Engineer: The target is a ubiquitin-like domain-containing protein from Chlamydomonadales: MDEGESINVRFRHAAGDLGPFAFSEASSVQVLKDKVFAEWPKDGLWSKEPPSQPADVRLIISGKFLDSAKQLKEYKRDMGEVKPDTVVTMLVHIRPQPAPTKQQGTQTPQKQEQKGCGCIIC

The starting nanobody, numbered sequentially along its chain: QVQLVESGGGLVQPGGSLRLSCAASGIIDILIGMGWYRQAPGKQRELVARSYMDGDTDYADSVKGRFTISRDNDKSTVYLQMNSLKPEDTAVYYCNIKLIDEYTGREYDSWGQGTQVTVSS

Predicted complex (target, then binder):
């Protein structure tokens, strides 16, 4: 096993962090999305809007959405200095379910659509 | 400060077309997507369309096939092409952007002032 080609990744979401998990730098981004989906906790804030499938998981590093077909090593410039014990943080955005017709009642331009129903869609 | 400037609303006859635009400035957090909501009198605000920065899009069922969302090359302006307009499309249309705080992972929205679209004979 080539230990020097492994990257430790932590996935940050509003509900908390997942990982870190180790991936080969040759892993596709799809492998990372599969891992996030498989490890998604089923309780607490994590259960409010969980992914329904791995494709619902979007990963972001340094303001860039990661392409599922590309390899992790193609994003190394966006990771900063990566040593064997470095943990790289990626942001997680979960594809929302089709929008319900319900919006918060007084959702004027200044009243955010914040969180009438919150994150309880799945 | 994020600022959203909408334009392109107005009065049009049924079957007509309008093109809305929204220019965003002052974005300092991670931009997830830009889109449009609408609110008719006596009704709740609803999503019309959203364009995500990864190229994905969402449309309300009631506008699919008639409305098209797009963004310009620098991705700071979003457009809504509205074709085959119907009286039930009459509403105030609000530009919306969705952002994420890089340090906390929390998502939030910013809103425009709204532009009126009226479809009547």
């Amino acid at each position: 096993m080539d230990e020097g080609e492994s990257i430790n990744v932590r996935f940050r979401h509003a509900a908390g962090d997942l990982g870190p998990f180790a991936f080969s730098e040759a892993s596709s981004v799809q492998v990372l999305k599969d891992k996030v989906f498989a490890e998604w906790p089923k309780d607490g804030l994590w259960s409010k809007e969980p992914p329904s499938q791995p494709a619902d998981v979007r990963l972001i590093i340094s303001g860039k959405f990661l392409d599922s077909a590309k390899q992790l090593k193609e994003y190394k410039r966006d990771m900063g200095e990566v040593k064997p014990d470095t943990v790289v943080t990626m942001l997680v955005h979960i594809r929302p379910q089709p929008a319900p017709t319900k919006q918060q009642g007084t959702q004027t331009p200044q009243k955010q659509e914040q969180k009438g129903c919150g994150c309880i869609i799945c | 400060q994020v600022q959203l400037v909408e334009s392109g609303g107005g009065l049009v006859q049924p079957g007509g077309s309008l093109r809305l635009s929204c220019a965003a400035s002052g974005i300092i957090d991670i931009l997830i997507g830009m889109g449009w909501y609408r609110q008719a009198p006596g009704k709740q605000r609803e999503l019309v369309a959203r364009s995500y920065m990864d190229g994905d899009t969402d449309y309300a069922d009631s506008v699919k096939g008639r409305f098209t969302i797009s963004r310009d090359n620098d991705k700071s302006t979003v457009y809504l092409q509205m074709n085959s307009l119907k009286p039930e499309d009459t509403a105030v249309y609000y530009c919306n952007i969705k952002l994420i705080d890089e340090y906390t992972g929390r998502e939030y929205d910013s809103w425009g002032q709204g532009t009126q679209v009226t479809v009547s004979s």

Analyst: All structures and binding outcomes here are computed predictions, not measurements.

Engineer: Round one changes the binder's aspartate 54 to tryptophan and arginine 106 to phenylalanine. Asp54, in CDR2, salt-bridges target Arg58 and touches Phe65; Arg106, in CDR3, contacts target Ala14. Is predicted affinity enhanced?

Analyst: No, greatly diminished, with no reliable pose. Losing the salt bridge may contribute, so the start remains the baseline.

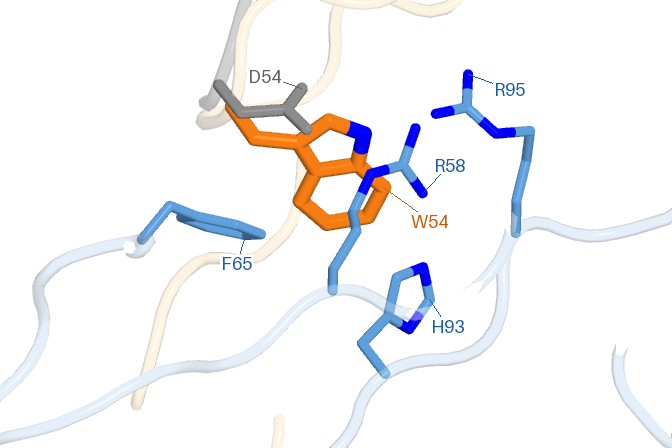
Aspartate 54 to tryptophan on the baseline pose, with old side chain gray, new orange, and target Arg58, Phe65, His93 and Arg95 blue. Each close-up shows one of several predicted models, with close polar atoms joined by dashes; the text goes by what most predictions agree on, which may be fewer bonds.

Engineer: Would aspartate 54 to threonine, with glutamate 102 to proline, help or hurt? Glu102 rests against target Leu91.

Analyst: Hurt badly, by prediction; the placement is uncertain. Threonine lacks the charge, and proline may constrain CDR3.

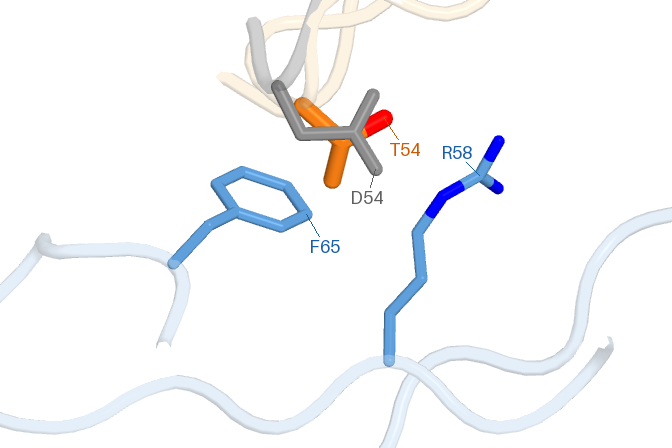
Aspartate 54 to threonine on the baseline pose, beside target Arg58 and Phe65.

Engineer: Next are isoleucine 30 to histidine, tyrosine 52 to aspartate and glutamate 102 to isoleucine. The old residues touch target Gly63, Arg58 and Pro96, and Leu91, respectively. Could this weaken binding?

Analyst: Yes, it likely does. His30 adds target Ile60 and Leu91, while Asp52 and Asp54 gain salt bridges to target Arg58 and Arg95, respectively. But the binder shifts, Ile102 only grazes Leu91, and Ile32 leaves target Phe65, perhaps outweighing those gains.

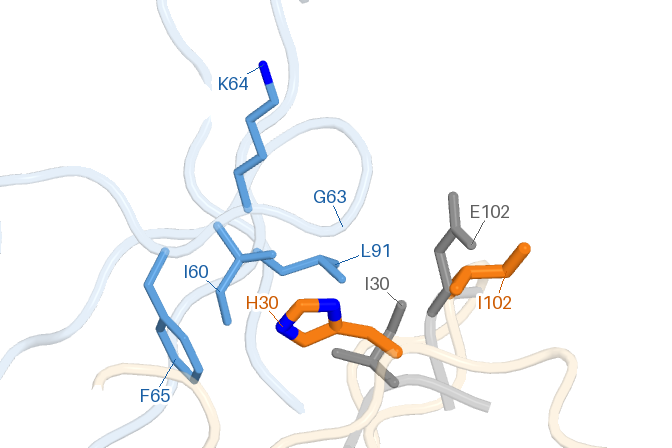
Isoleucine 30 to histidine and glutamate 102 to isoleucine, near target Ile60, Gly63, Phe65 and Leu91.

Engineer: Does aspartate 54 to phenylalanine, with tyrosine 103 to leucine, lose affinity? Tyr103 makes a backbone hydrogen bond with target Arg12.

Analyst: Yes, the predicted loss is large, without a dependable pose. A ring cannot replace the salt bridge, though either edit could be responsible.

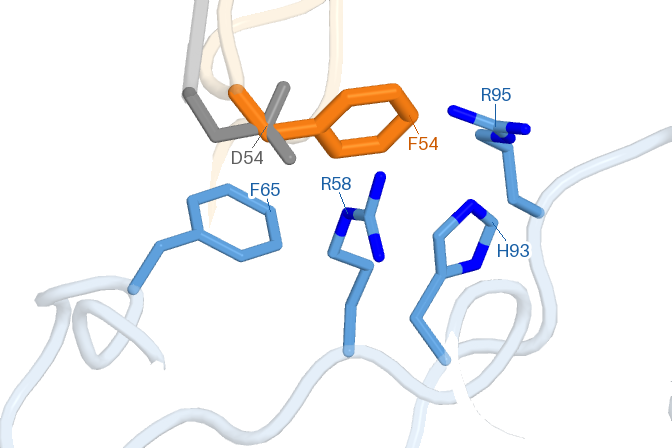
Aspartate 54 to phenylalanine, near target Arg58, Phe65 and His93.

Engineer: Take isoleucine 32 to threonine, aspartate 56 to glutamate and aspartate 58 to glycine. Ile32 touches target Phe65 and His93, Asp56 salt-bridges target Arg58 and Arg95, and binder Asp58 has no stable contact. Claim: this binds better. Agree?

Analyst: Disagree; it is predicted far worse, with no settled pose. Threonine offers less nonpolar surface, and glutamate may reach too far.

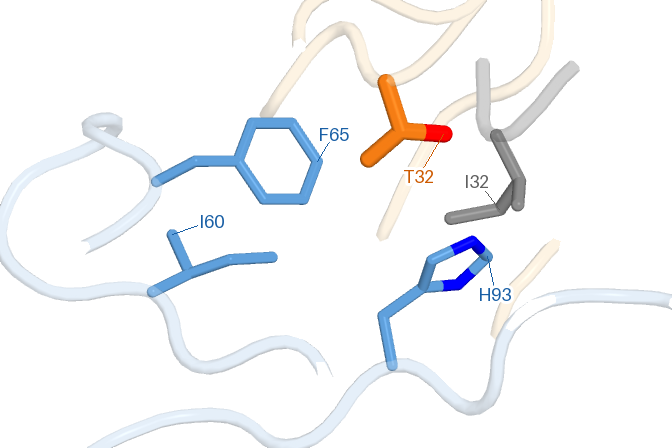
Isoleucine 32 to threonine, beside target Ile60, Phe65 and His93.

Engineer: Should aspartate 56 to tryptophan, with glycine 105 to asparagine, be avoided? Gly105 skims target Arg12, His13, Ala14 and Leu91.

Analyst: Yes, predicted binding drops sharply and no convincing pose emerges. Tryptophan gives up the charge between two arginines, and asparagine may crowd CDR3.

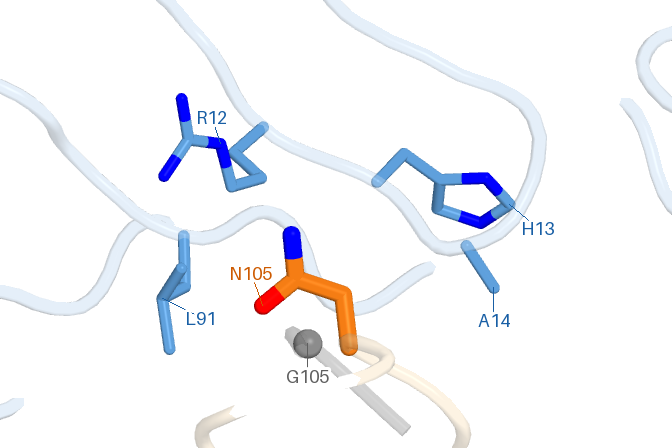
Glycine 105 to asparagine, near target Arg12, His13, Ala14 and Leu91.

Engineer: Now isoleucine 30 to serine, isoleucine 32 to valine and aspartate 54 to leucine, at the contacts with target Gly63, Phe65, His93 and Arg58. Is affinity enhanced?

Analyst: No, it is computed to be much diminished, with the placement unresolved. Leucine resembles aspartate in shape but is uncharged, and the smaller CDR1 residues may pack less well.

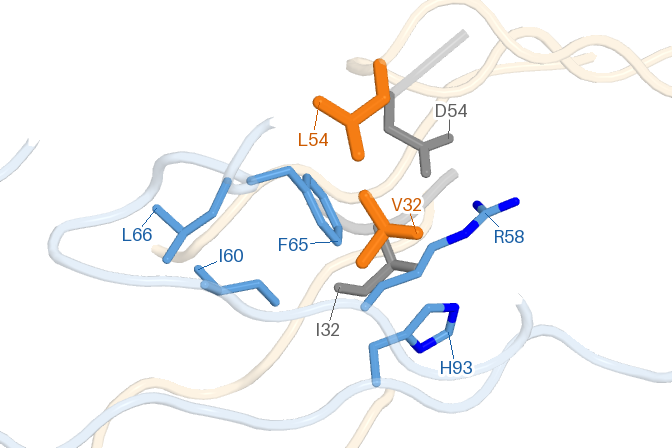
Aspartate 54 to leucine and isoleucine 32 to valine, near target Arg58, Phe65 and His93.

Engineer: Would tyrosine 52 to valine and aspartate 54 to valine help or hurt? Both old residues touch target Arg58.

Analyst: Hurt greatly in the prediction, leaving no trustworthy pose. Five replacements of Asp54 have now accompanied large losses, suggesting its charge matters, though none comes alone.

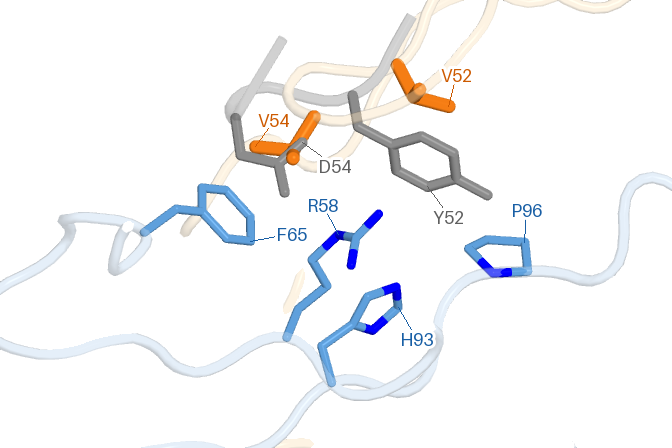
Aspartate 54 to valine and tyrosine 52 to valine, near target Arg58, Phe65 and Pro96.

Engineer: Could isoleucine 100 to phenylalanine, with glutamate 107 to asparagine, weaken binding? Ile100 sits against target Leu91; Glu107 hydrogen-bonds to target His93.

Analyst: Yes, probably severely, and the pose is uncertain. The rigid ring may fit poorly, or the shorter asparagine may miss His93.

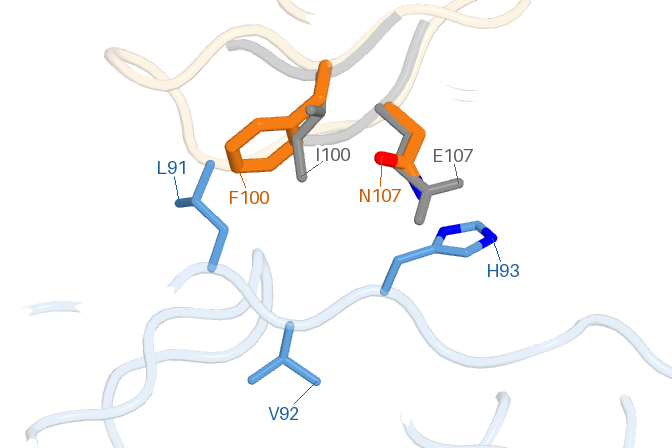
Isoleucine 100 to phenylalanine and glutamate 107 to asparagine on the baseline pose, near target Leu91 and His93.

Engineer: Does glutamate 102 to leucine, with tyrosine 103 to leucine, lose affinity? The old pair meets target Leu91 and Arg12.

Analyst: Yes, a large loss is predicted. Without a reliable pose, contacts cannot say why.

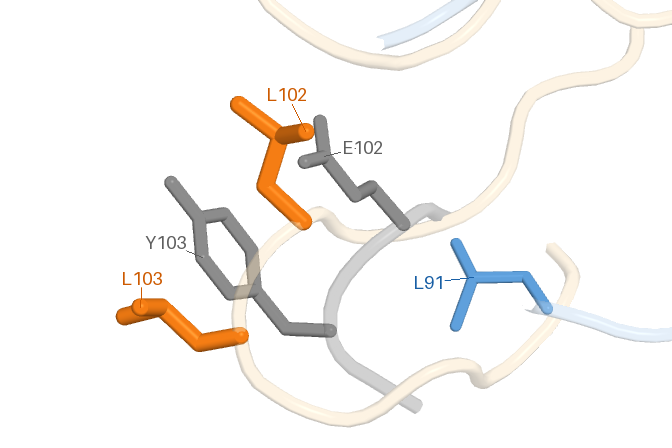
Glutamate 102 to leucine and tyrosine 103 to leucine, near target Leu91.

Engineer: Consider glycine 105 to tyrosine and aspartate 109 to serine. Gly105 touches the target lightly, and Asp109 has no lasting contact. Claim: this binds better. Agree?

Analyst: Disagree; it is modelled as much worse. Tyr105 meets target Arg12 and Leu91, but in a different pose, while Ser109 stays unengaged. The ring may be too large for the original arrangement.

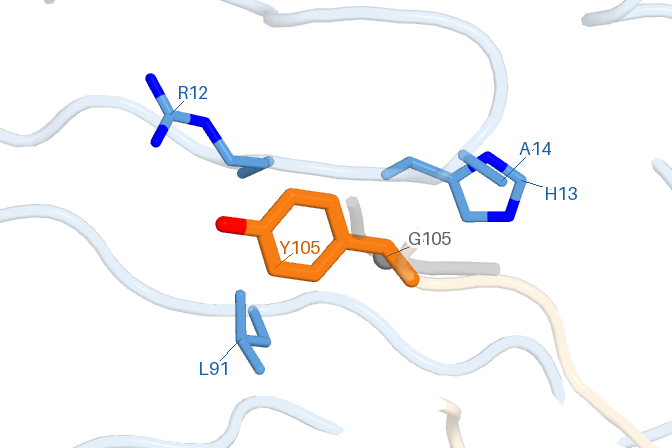
Glycine 105 to tyrosine, beside target Arg12, His13, Ala14 and Leu91.

Engineer: Should tyrosine 103 to phenylalanine, arginine 106 to glutamine and glutamate 107 to arginine be avoided? The old residues meet target Arg12, Ala14 and His93, respectively.

Analyst: Together, yes: expected binding plunges, with no credible pose. Reversing the charge at 107 may disrupt the bond to His93.

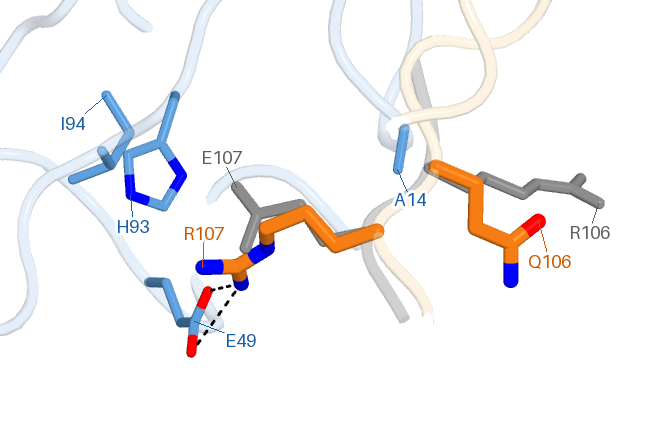
Glutamate 107 to arginine and arginine 106 to glutamine, near target Ala14 and His93.

Engineer: Does aspartate 56 to asparagine, with glutamate 102 to tyrosine, enhance affinity? The old acids contact target Arg58 and Arg95, and Leu91, respectively.

Analyst: No, predicted affinity falls steeply, and the placement is unclear. Asparagine keeps the size without the charge, so position 56 may need both, though Tyr102 could share the blame.

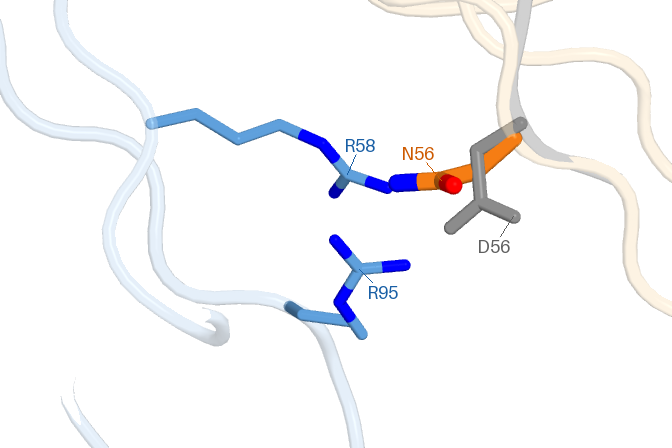
Aspartate 56 to asparagine on the baseline pose, beside target Arg58 and Arg95.

Engineer: Would glycine 33 to serine, isoleucine 100 to methionine and arginine 106 to glutamate help or hurt? Gly33 has no regular contact, Ile100 touches target Leu91, and Arg106 touches target Ala14.

Analyst: Help, by prediction, and all three enter the baseline. Met100 spans target Ile60, Leu91 and His93, Glu106 keeps Ala14, and Ser33 stays unengaged. As the pose shifts, binder Ile30 gains Ile60, Tyr52 gains His93, and Glu102 leaves Leu91. Flexible methionine may suit this largely nonpolar strand surface, and glutamate the nearby positive charge, but neither is isolated.

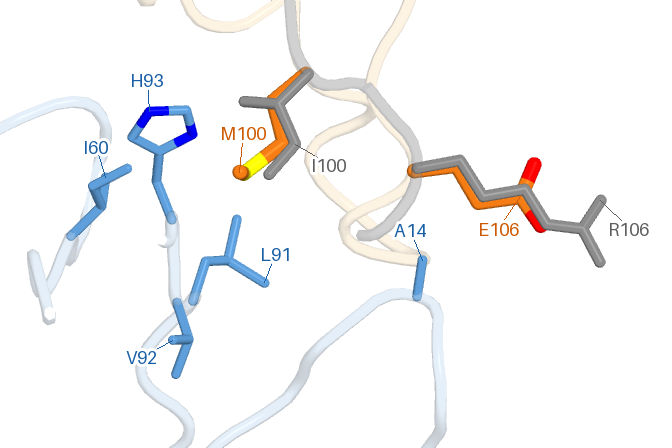
Isoleucine 100 to methionine and arginine 106 to glutamate, near target Ala14, Ile60, Leu91 and His93.

Engineer: Could lysine 98 to arginine, with glycine 105 to glutamine, weaken binding? Lys98 brushes target His93, and Gly105 brushes Ala14 and Leu91.

Analyst: Yes, it likely does, so the baseline stands. Arg98 holds no contact. Gln105 packs against target Arg12, His13, Ala14 and Leu91, but the binder moves: Met100 loses Ile60, Glu106 loses Ala14, and Tyr103 loses its backbone bond. Glutamine may wedge the loop away.

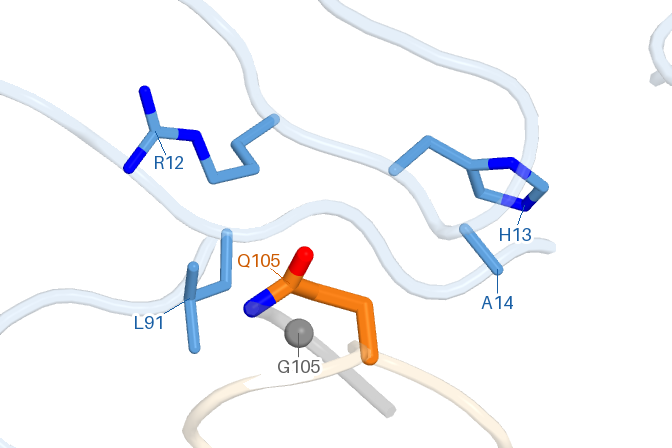
Glycine 105 to glutamine, beside target Arg12, His13, Ala14 and Leu91.

Engineer: Does tyrosine 103 to arginine, with glycine 105 to alanine, lose affinity? Tyr103 has the backbone bond to target Arg12, while Gly105 makes only glancing contact.

Analyst: No, it gains predicted affinity and becomes the baseline. Arg103 retains that bond, Ala105 nestles against target Arg12 and His13, and binder Arg50 picks up target Pro96. A methyl group may fill the gap without displacing the loop, though the edits share the credit.

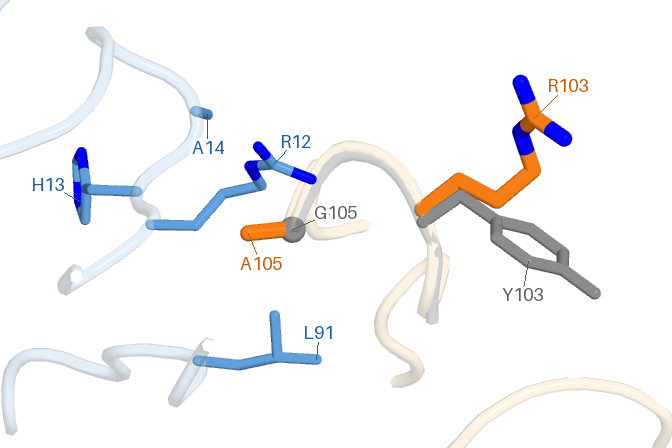
Glycine 105 to alanine and tyrosine 103 to arginine, near target Arg12 and His13.

Engineer: Take arginine 103 to leucine and alanine 105 to valine, at those contacts with target Arg12 and His13. Claim: this binds better. Agree?

Analyst: Disagree; it is predicted far worse and is not kept. Val105 adds target Leu91, but the pose shifts and Leu103 loses the backbone bond. Branched side chains may reposition the loop, which could break even a backbone contact.

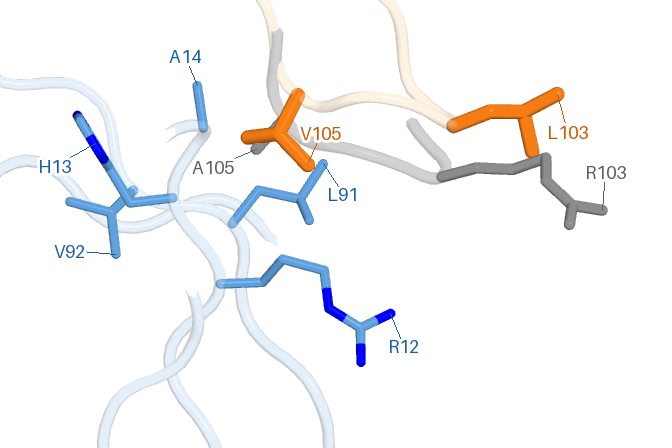
Alanine 105 to valine and arginine 103 to leucine, near target Arg12, His13 and Leu91.

Engineer: Should tyrosine 52 to methionine, with lysine 98 to leucine, be avoided? Tyr52 lies against target Arg58 and His93, and Lys98 grazes His93.

Analyst: No, predicted binding improves, and both are kept. The pose shifts, Met52 only brushes target Phe65 and His93, and Leu98 still grazes His93. These light contacts don't explain the gain, though removing a positive charge facing an arginine-rich surface might help.

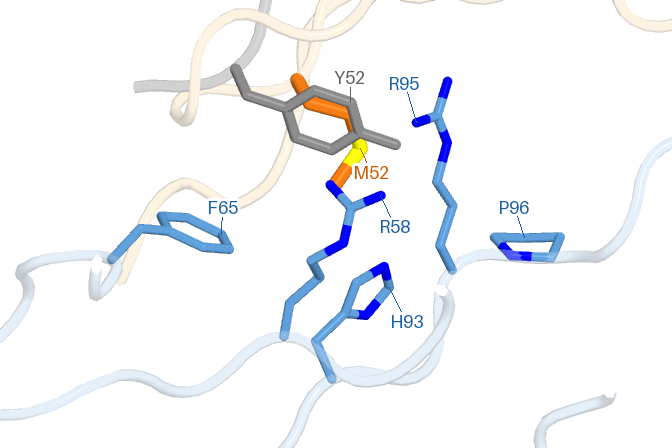
Tyrosine 52 to methionine, near target Arg58, Phe65 and His93.

Engineer: Which design is best overall?

Analyst: That one, predicted far better than the start, with a confidently modelled interface. It carries Ser33, Met52, Leu98, Met100, Arg103, Ala105 and Glu106: QVQLVESGGGLVQPGGSLRLSCAASGIIDILISMGWYRQAPGKQRELVARSMMDGDTDYADSVKGRFTISRDNDKSTVYLQMNSLKPEDTAVYYCNILLMDERTAEEYDSWGQGTQVTVSS

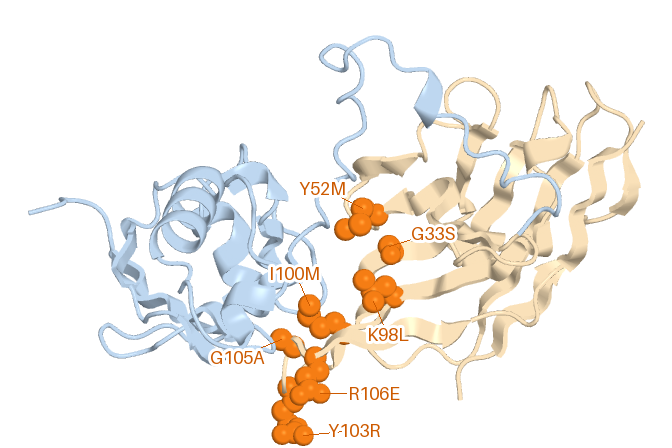
The final complex, with target pale blue, binder pale orange and changed side chains as orange spheres.

Engineer: What does this target want from a binder?

Analyst: The predictions favor short acids in CDR2: Asp54 and Asp56 pair with target Arg58, and binder Asp56 and Asp58 with target Arg95. They favor nonpolar Ile30, Ile32, Met53 and Met100 over the patch formed by target Ile60, Phe65, Leu91 and His93. In CDR3, they favor Glu107 bonded to target His93, a residue at 103 that preserves the backbone bond to target Arg12, as arginine and tyrosine can, and a small alanine at 105.

They disfavor replacing Asp54, Asp56 or Glu107, putting leucine at 103, and going larger than alanine at 105, even where that adds contacts. Since edits always come in groups, each preference remains an inference.